Substitutions in a nanobody designed against a BrnT family toxin

The target is a BrnT family toxin from Pseudomonadota.

Target sequence: MDITYDSVKHDRNIRERGLSFARVAEVDFNTALIFPDTRKEYGETRYIALCYLDGRLHVLCFTETGMGIRVISFRKANAREVKRHGKPQTID

Starting nanobody: QLQLVESGGGLVQAGGSMRLSCAASRNAVLNLMGWHRQAPGKQRELVAKILGNYERYADSVKGRFTISRDNTKNTVYLQMNSLKVEDTAVYYCAASSFRLSKDYWGQGTQVTVSS

Structure prediction before any mutation:
Amino acid sequence: MDITYDSVKHDRNIRERGLSFARVAEVDFNTALIFPDTRKEYGETRYIALCYLDGRLHVLCFTETGMGIRVISFRKANAREVKRHGKPQTID
Amino acid sequence: QLQLVESGGGLVQAGGSMRLSCAASRNAVLNLMGWHRQAPGKQRELVAKILGNYERYADSVKGRFTISRDNTKNTVYLQMNSLKVEDTAVYYCAASSFRLSKDYWGQGTQVTVSS
Repeated sequence: MDITYDSVKHDRNIRERGLSFARVAEVDFNTALIFPDTRKEYGETRYIALCYLDGRLHVLCFTETGMGIRVISFRKANAREVKRHGKPQTID
Repeated sequence: QLQLVESGGGLVQAGGSMRLSCAASRNAVLNLMGWHRQAPGKQRELVAKILGNYERYADSVKGRFTISRDNTKNTVYLQMNSLKVEDTAVYYCAASSFRLSKDYWGQGTQVTVSS
């Protein structure tokens, strides 16, 4: 399994954001910007990817596994993040 | 039918350099690509992997090996500098497609470092 996640967090994300963690498999990581998440000590190394899904910039927090990743959080980028890091948003 | 094909292995003196290449046999979106190695009598171990601009290295090769990727050719490279006898192993290319939920492995290429 290349994309894994906590089912409770996944279900909450669908409920609150309409966004399944499974959709991360559709992200083009070759155009993503990936950097370490240094916001706090997590007991593991976590990464942030600024990446596109459906032409809209998203923010993915993940940690690495052997041949894949474990998704920690996944959301649309807010307007400030889009302005600073992304191309203009496409119409949803 | 997608196959990973390694090239560039062989015999090299300690302190020398070598570059491995691994190309996919057809165009596909491969997300994670990397290199593993297996020395005689040892388990296969990660050497380096790359996802987008993110790179990770085994501690034993940090500062000596560099992974890089050419997405236009679906090719991943491993530049190996300051080679040691302990780097002797069969080196395997690996890749994952997250969309297809599929992992691919190459057949391996022998790297032998002589003193």

Every structure and every effect on binding described here is a computer prediction, not a measurement.

1. Q: Does the S96A and D103E variant enhance binding to the target?
A: No, predicted binding is about the same. In the binder's CDR3, S96 hydrogen bonds to the backbone of target M67, whereas alanine only rests against that residue. E103, like the aspartate before it, touches target M67 and keeps a negative charge near target D2. Binder Y54 also loses its hydrogen bond to target E64. The pair seems tolerated, but the starting nanobody remains the template, the best design so far on which the next is built.

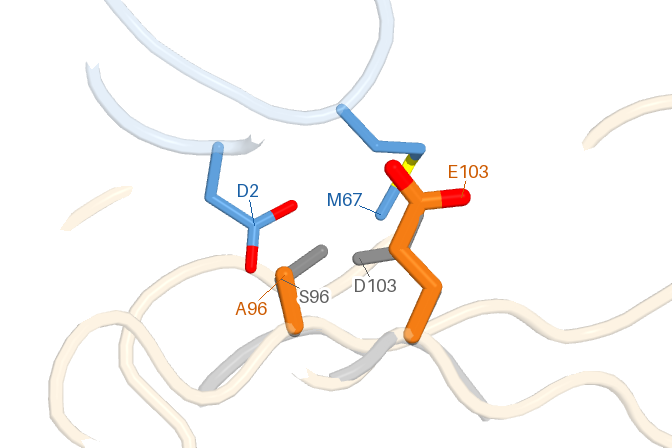
S96A and D103E beside target D2 and M67, with old side chains in gray, new ones in orange and target residues in blue. Throughout, dashed lines are the polar contacts of just the one model drawn; the text counts only contacts that most of the models share.

2. Q: If we introduce N31L and N53S, should we expect the binder to improve?
A: No, expect a steep decline. In the template, N31 of CDR1 only grazes target V27 and F29, while N53 of CDR2 lies against target I34 and hydrogen bonds to its backbone. The new design cannot be placed reliably on the target. Serine may be too short to keep that bond, but either substitution could be responsible, and neither is kept.

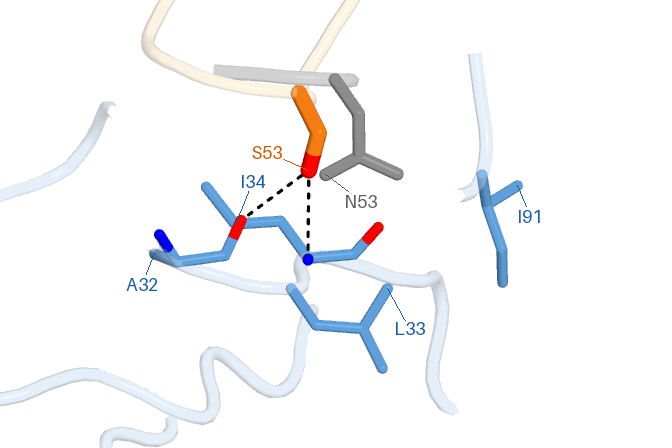
N53S with target A32, L33, I34 and I91.

3. Q: Does the A95I variant represent an improvement in binding?
A: No, it is a large predicted regression. Binder A95 in CDR3 makes only glancing contact with target M67, and with isoleucine there the prediction finds no convincing bound arrangement. A bulky, branched side chain may not fit at the base of the loop, and could displace the neighboring binder residues A94 and S96, which both contact target M67. The template keeps alanine.

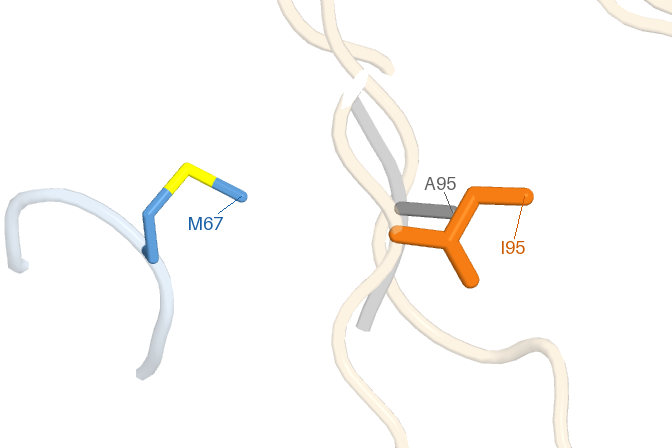
A95I with target M67.

4. Q: How would R56L change the interaction with the target?
A: It is predicted to weaken it. Binder R56 in CDR2 lies along target E64 and forms a salt bridge with it. Leucine is shorter and uncharged, and hardly reaches the glutamate. The likely cost is the loss of a positive partner for this acidic spot, so arginine stays.

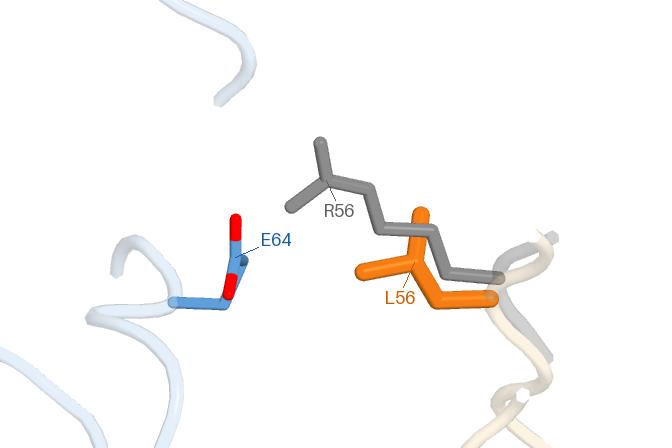
R56L with target E64.

5. Q: In which direction does R99S push binding?
A: Downward, according to the prediction. The long side chain of R99 in the binder's CDR3 rests against target E26, whereas serine merely brushes target A25. No salt bridge is modelled for this arginine, so lost reach is the simplest explanation, though a positive charge near a glutamate may also help. The template is unchanged.

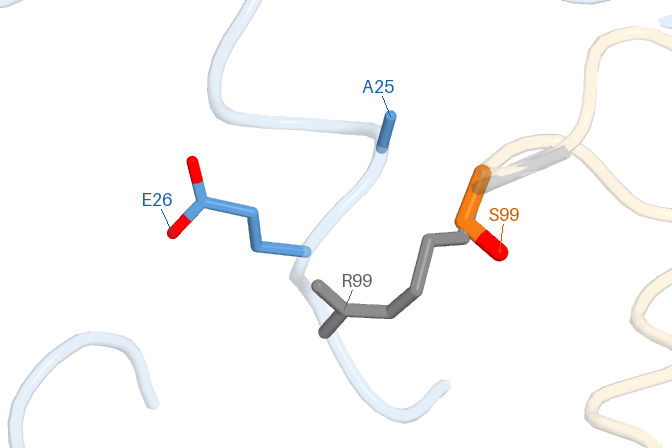
R99S with target A25 and E26.

6. Q: Is the combination of G34L and D103E deleterious to binding?
A: No, it is predicted to be advantageous. Binder G34 in CDR1 has no stable contact with the target, but leucine reaches target M67, giving that methionine another hydrophobic neighbor. In CDR3, E103 still touches target M67 and now also presses against target D2 despite their like charges, and binder S96 gains a hydrogen bond to D2. Either substitution could contribute, since neither is tested alone. Both enter the template.

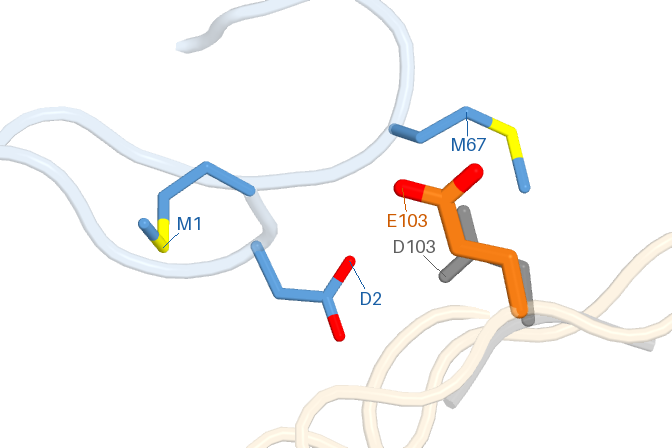
D103E with target M1, D2 and M67.

7. Q: Does the S96K variant enhance binding to the target?
A: No, it sharply reduces predicted binding. The small hydroxyl of S96 in CDR3 hydrogen bonds to target D2 and to the backbone of target M67. Lysine could in principle pair with the aspartate, yet no dependable complex emerges. Its long side chain probably has no room in this spot. The template keeps serine.

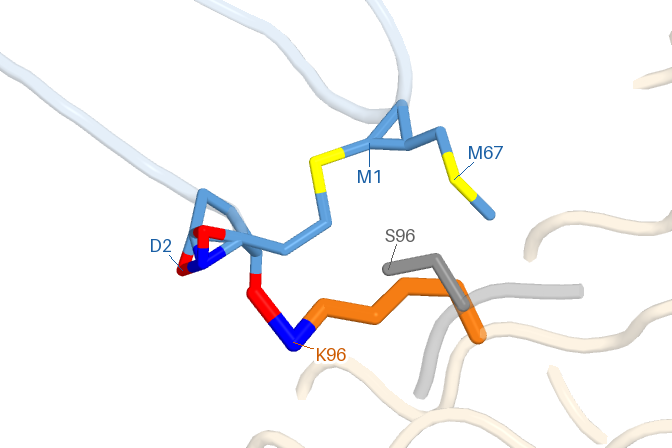
S96K with target M1, D2 and M67.

8. Q: If we introduce A28V, should we expect the binder to improve?
A: No, expect a large decline. Binder A28 in CDR1 makes no lasting contact with the target, and the valine design has no trustworthy bound position, so contacts do not explain the result. One possibility is that a branched side chain alters the shape of the loop. The substitution is dropped.

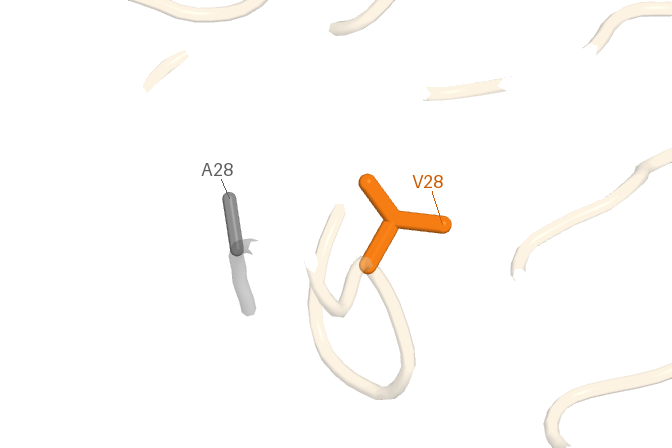
A28V laid onto the template's pose, with no target residue close enough to be drawn.

9. Q: Does the Y54W variant represent an improvement in binding?
A: Yes, an improvement is predicted. Binder Y54 in CDR2 sits against target I34 and Y47 and hydrogen bonds to Y47 and E64. Tryptophan gives up those bonds but spreads across target I34, Y47, F62 and E64. Nearby, binder R56 gains a hydrogen bond to target Y47 and binder K49 settles against target E64, while binder L51 and N53 ease away from target F62 and I34, respectively. The broader ring seems to suit this largely hydrophobic patch of strands, and W54 joins the template.

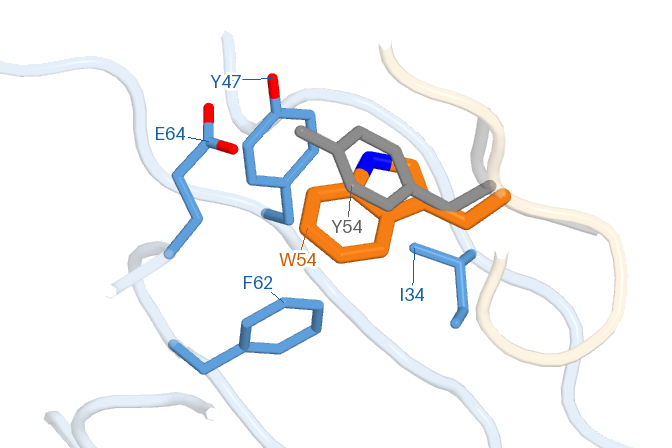
Y54W with target I34, Y47, F62 and E64.

10. Q: How would L51I change the interaction with the target?
A: It would weaken it greatly, as modelled. At this CDR2 position, leucine and isoleucine both touch target F29 and I34, so the differences lie elsewhere. Binder W54 leaves target F62 and E64 and meets P36, and framework residue N71 trades its hydrogen bond to target N30 for simple contact. Branching closer to the backbone may nudge the neighboring tryptophan out of place. Leucine stays.

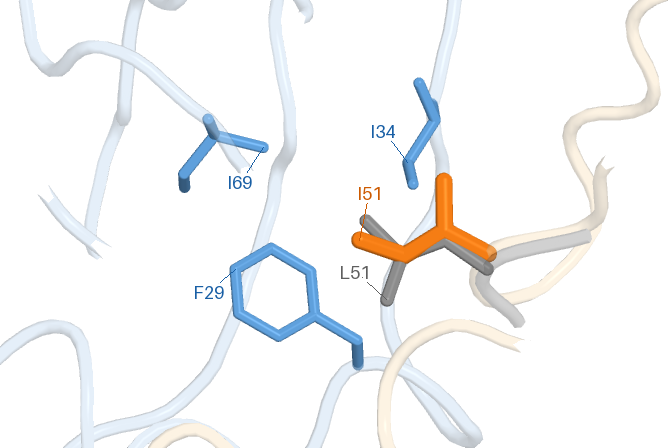
L51I with target F29, I34 and I69.

11. Q: In which direction does E103S push binding?
A: Nowhere much; predicted binding stays put. E103 in CDR3 leans on target M67 but holds a negative charge near target D2. Serine removes that charge and most of the M67 contact, and binder S96 loses its hydrogen bond to D2. Relief from repulsion may roughly offset these losses. The template retains E103.

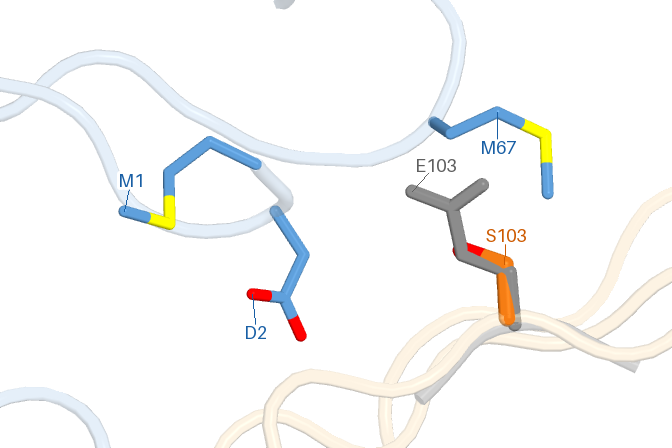
E103S with target M1, D2 and M67.

12. Q: Is R56T deleterious to binding of the target?
A: Yes, it is predicted to be strongly deleterious. In this template, R56 of CDR2 hydrogen bonds to target Y47 and lies against target E64 in a salt bridge. Threonine offers only a hydrogen bond to E64. Binder W54 also slips from target F62 and E64 toward P36. It gains a hydrogen bond to target Y47, and binder L51 regains target F62, but these apparently cannot replace arginine's charge and reach. R56 is kept.

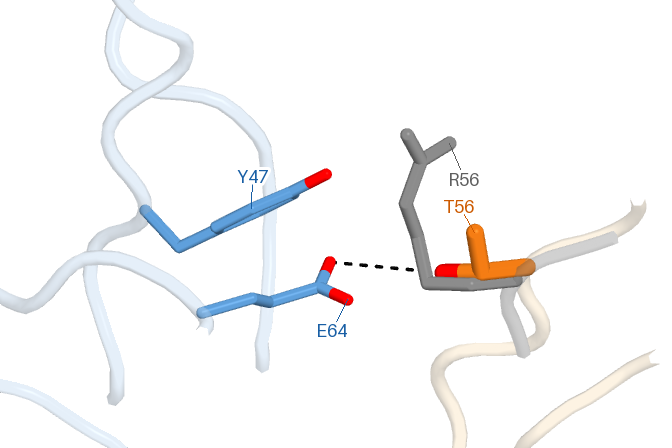
R56T with target Y47 and E64.

13. Q: Does the N31L variant enhance binding to the target?
A: No, it reduces predicted binding. N31 in CDR1 skims target V27 and F29, while leucine finds no consistent partner. Binder L30 gains contact with target D28, and binder R56 with target Y47, so the contacts do not readily explain the loss. The decline is milder than in design 2, which suggests that N53S adds harm there, although the templates differ. Asparagine stays.

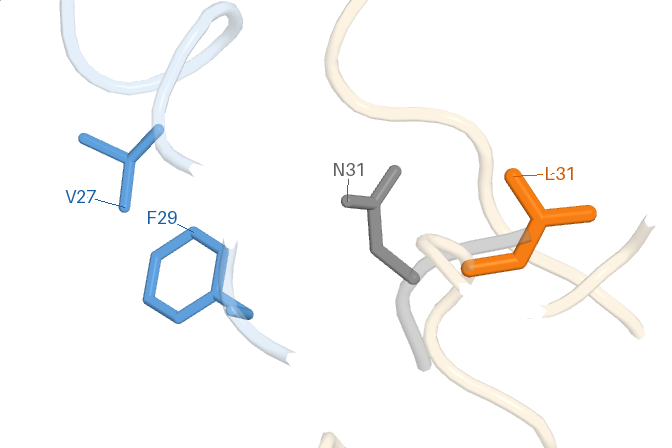
N31L with target V27 and F29.

14. Q: If we introduce N53Y, should we expect the binder to improve?
A: Yes, improvement is expected. In the current template, N53 of CDR2 only brushes target A32, L33 and I34. Tyrosine lies against N30 in a target helix, and binder L51 recovers its contact with target F62. The larger ring plausibly makes a loosely engaged position into a useful packing surface. Y53 is carried into the template.

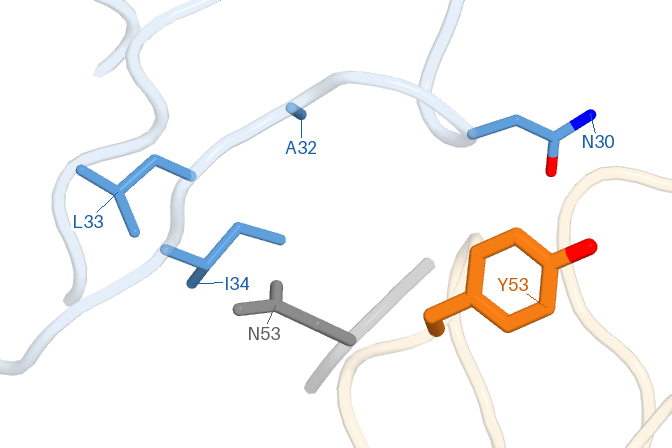
N53Y with target N30, A32, L33 and I34.

15. Q: Does the E103Y variant represent an improvement in binding?
A: No, the prediction is a severe regression. E103 in CDR3 touches target D2 and M67. Tyrosine keeps those contacts, adds target M1 and hydrogen bonds to the backbone of M1 and D2. However, binder A94 loses contact with target M67, binder S96 loses its bond to the M67 backbone, and binder L51 leaves target F62. The ring seems to gain its own contacts by disturbing more valuable ones, and it is not kept.

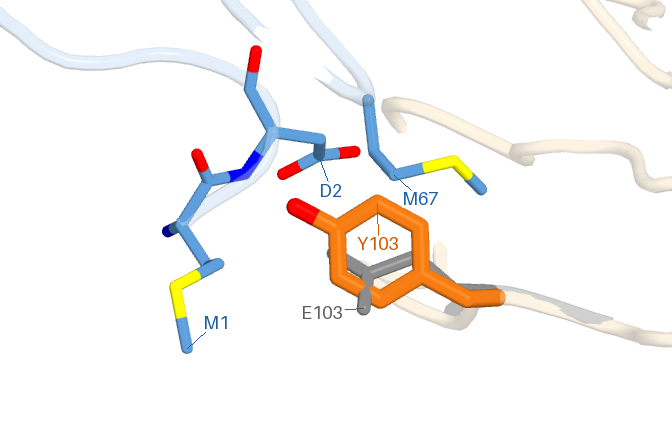
E103Y with target M1, D2 and M67.

16. Q: How would S96Y together with S101T change the interaction with the target?
A: The pair is predicted to weaken it greatly. In CDR3, S96 hydrogen bonds to target D2 and the M67 backbone, while S101 just grazes target M1 and D2. The design gives no reliable complex to inspect. Crowding at binder position 96 would agree with the S96K result, but S101T may share the blame. Both serines remain.

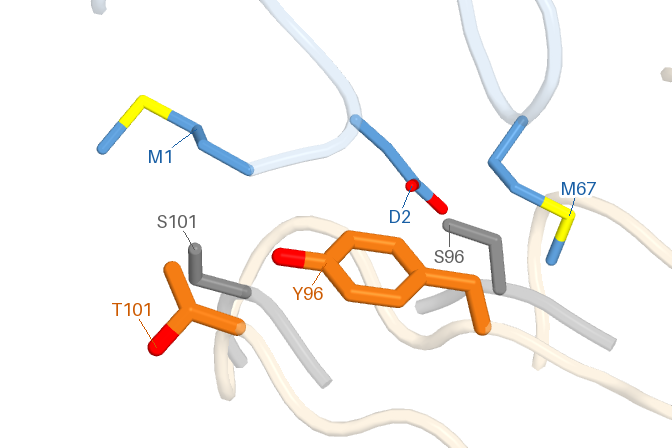
S96Y and S101T with target M1, D2 and M67.

17. Q: In which direction does E103Q push binding?
A: In neither; computed binding is about level. Glutamine preserves this CDR3 position's contact with target M67 and removes the like charge near target D2. It also stops touching D2, and binder K102 loses its backbone hydrogen bond to that residue. As with serine, gains and losses may cancel, and the template keeps E103.

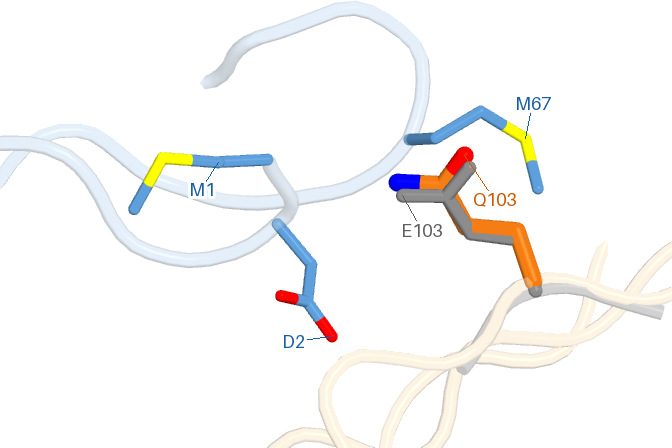
E103Q with target M1, D2 and M67.

The best overall is design 14, which carries G34L, N53Y, Y54W and D103E. Its interface is modelled with confidence, and it is predicted to bind far better than the starting nanobody.

Final sequence: QLQLVESGGGLVQAGGSMRLSCAASRNAVLNLMLWHRQAPGKQRELVAKILGYWERYADSVKGRFTISRDNTKNTVYLQMNSLKVEDTAVYYCAASSFRLSKEYWGQGTQVTVSS

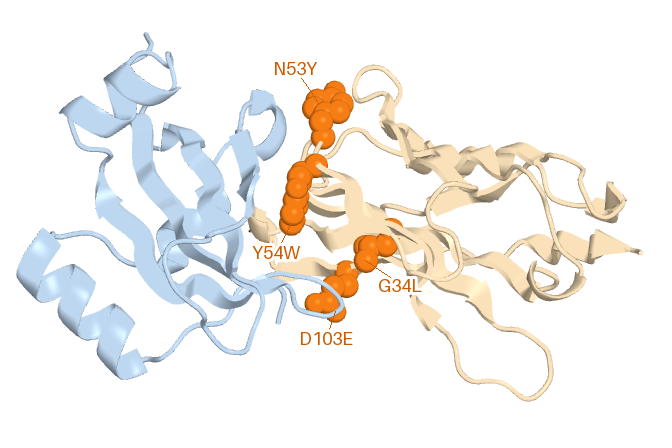
The whole final complex, with the target in pale blue, the binder in pale orange and the side chains that differ from the start as orange spheres.

The predictions favor a binder whose CDR2 covers target F29, I34, Y47 and F62 with leucine at 51 and tryptophan at 54, and reaches target N30 with tyrosine at 53. Beside this patch, target E64 appears to want long, positive partners, supplied by binder K49 and R56. Target M67 is surrounded by binder L32, L34, A94, E103 and W105, while the small S96 bonds to its backbone. Binder F98 lies among target residues including I3, A25, F29 and I69, though no substitution tests its importance.

The predictions disfavor shorter, uncharged replacements for binder R56 or R99, isoleucine at 51, and bulky side chains at 95 or 96. Position 103 accepts glutamate, glutamine or serine about equally, but fares badly with tyrosine despite the added contacts. Valine at 28 and leucine at 31 are also best avoided, even though these CDR1 positions have little or no contact with the target.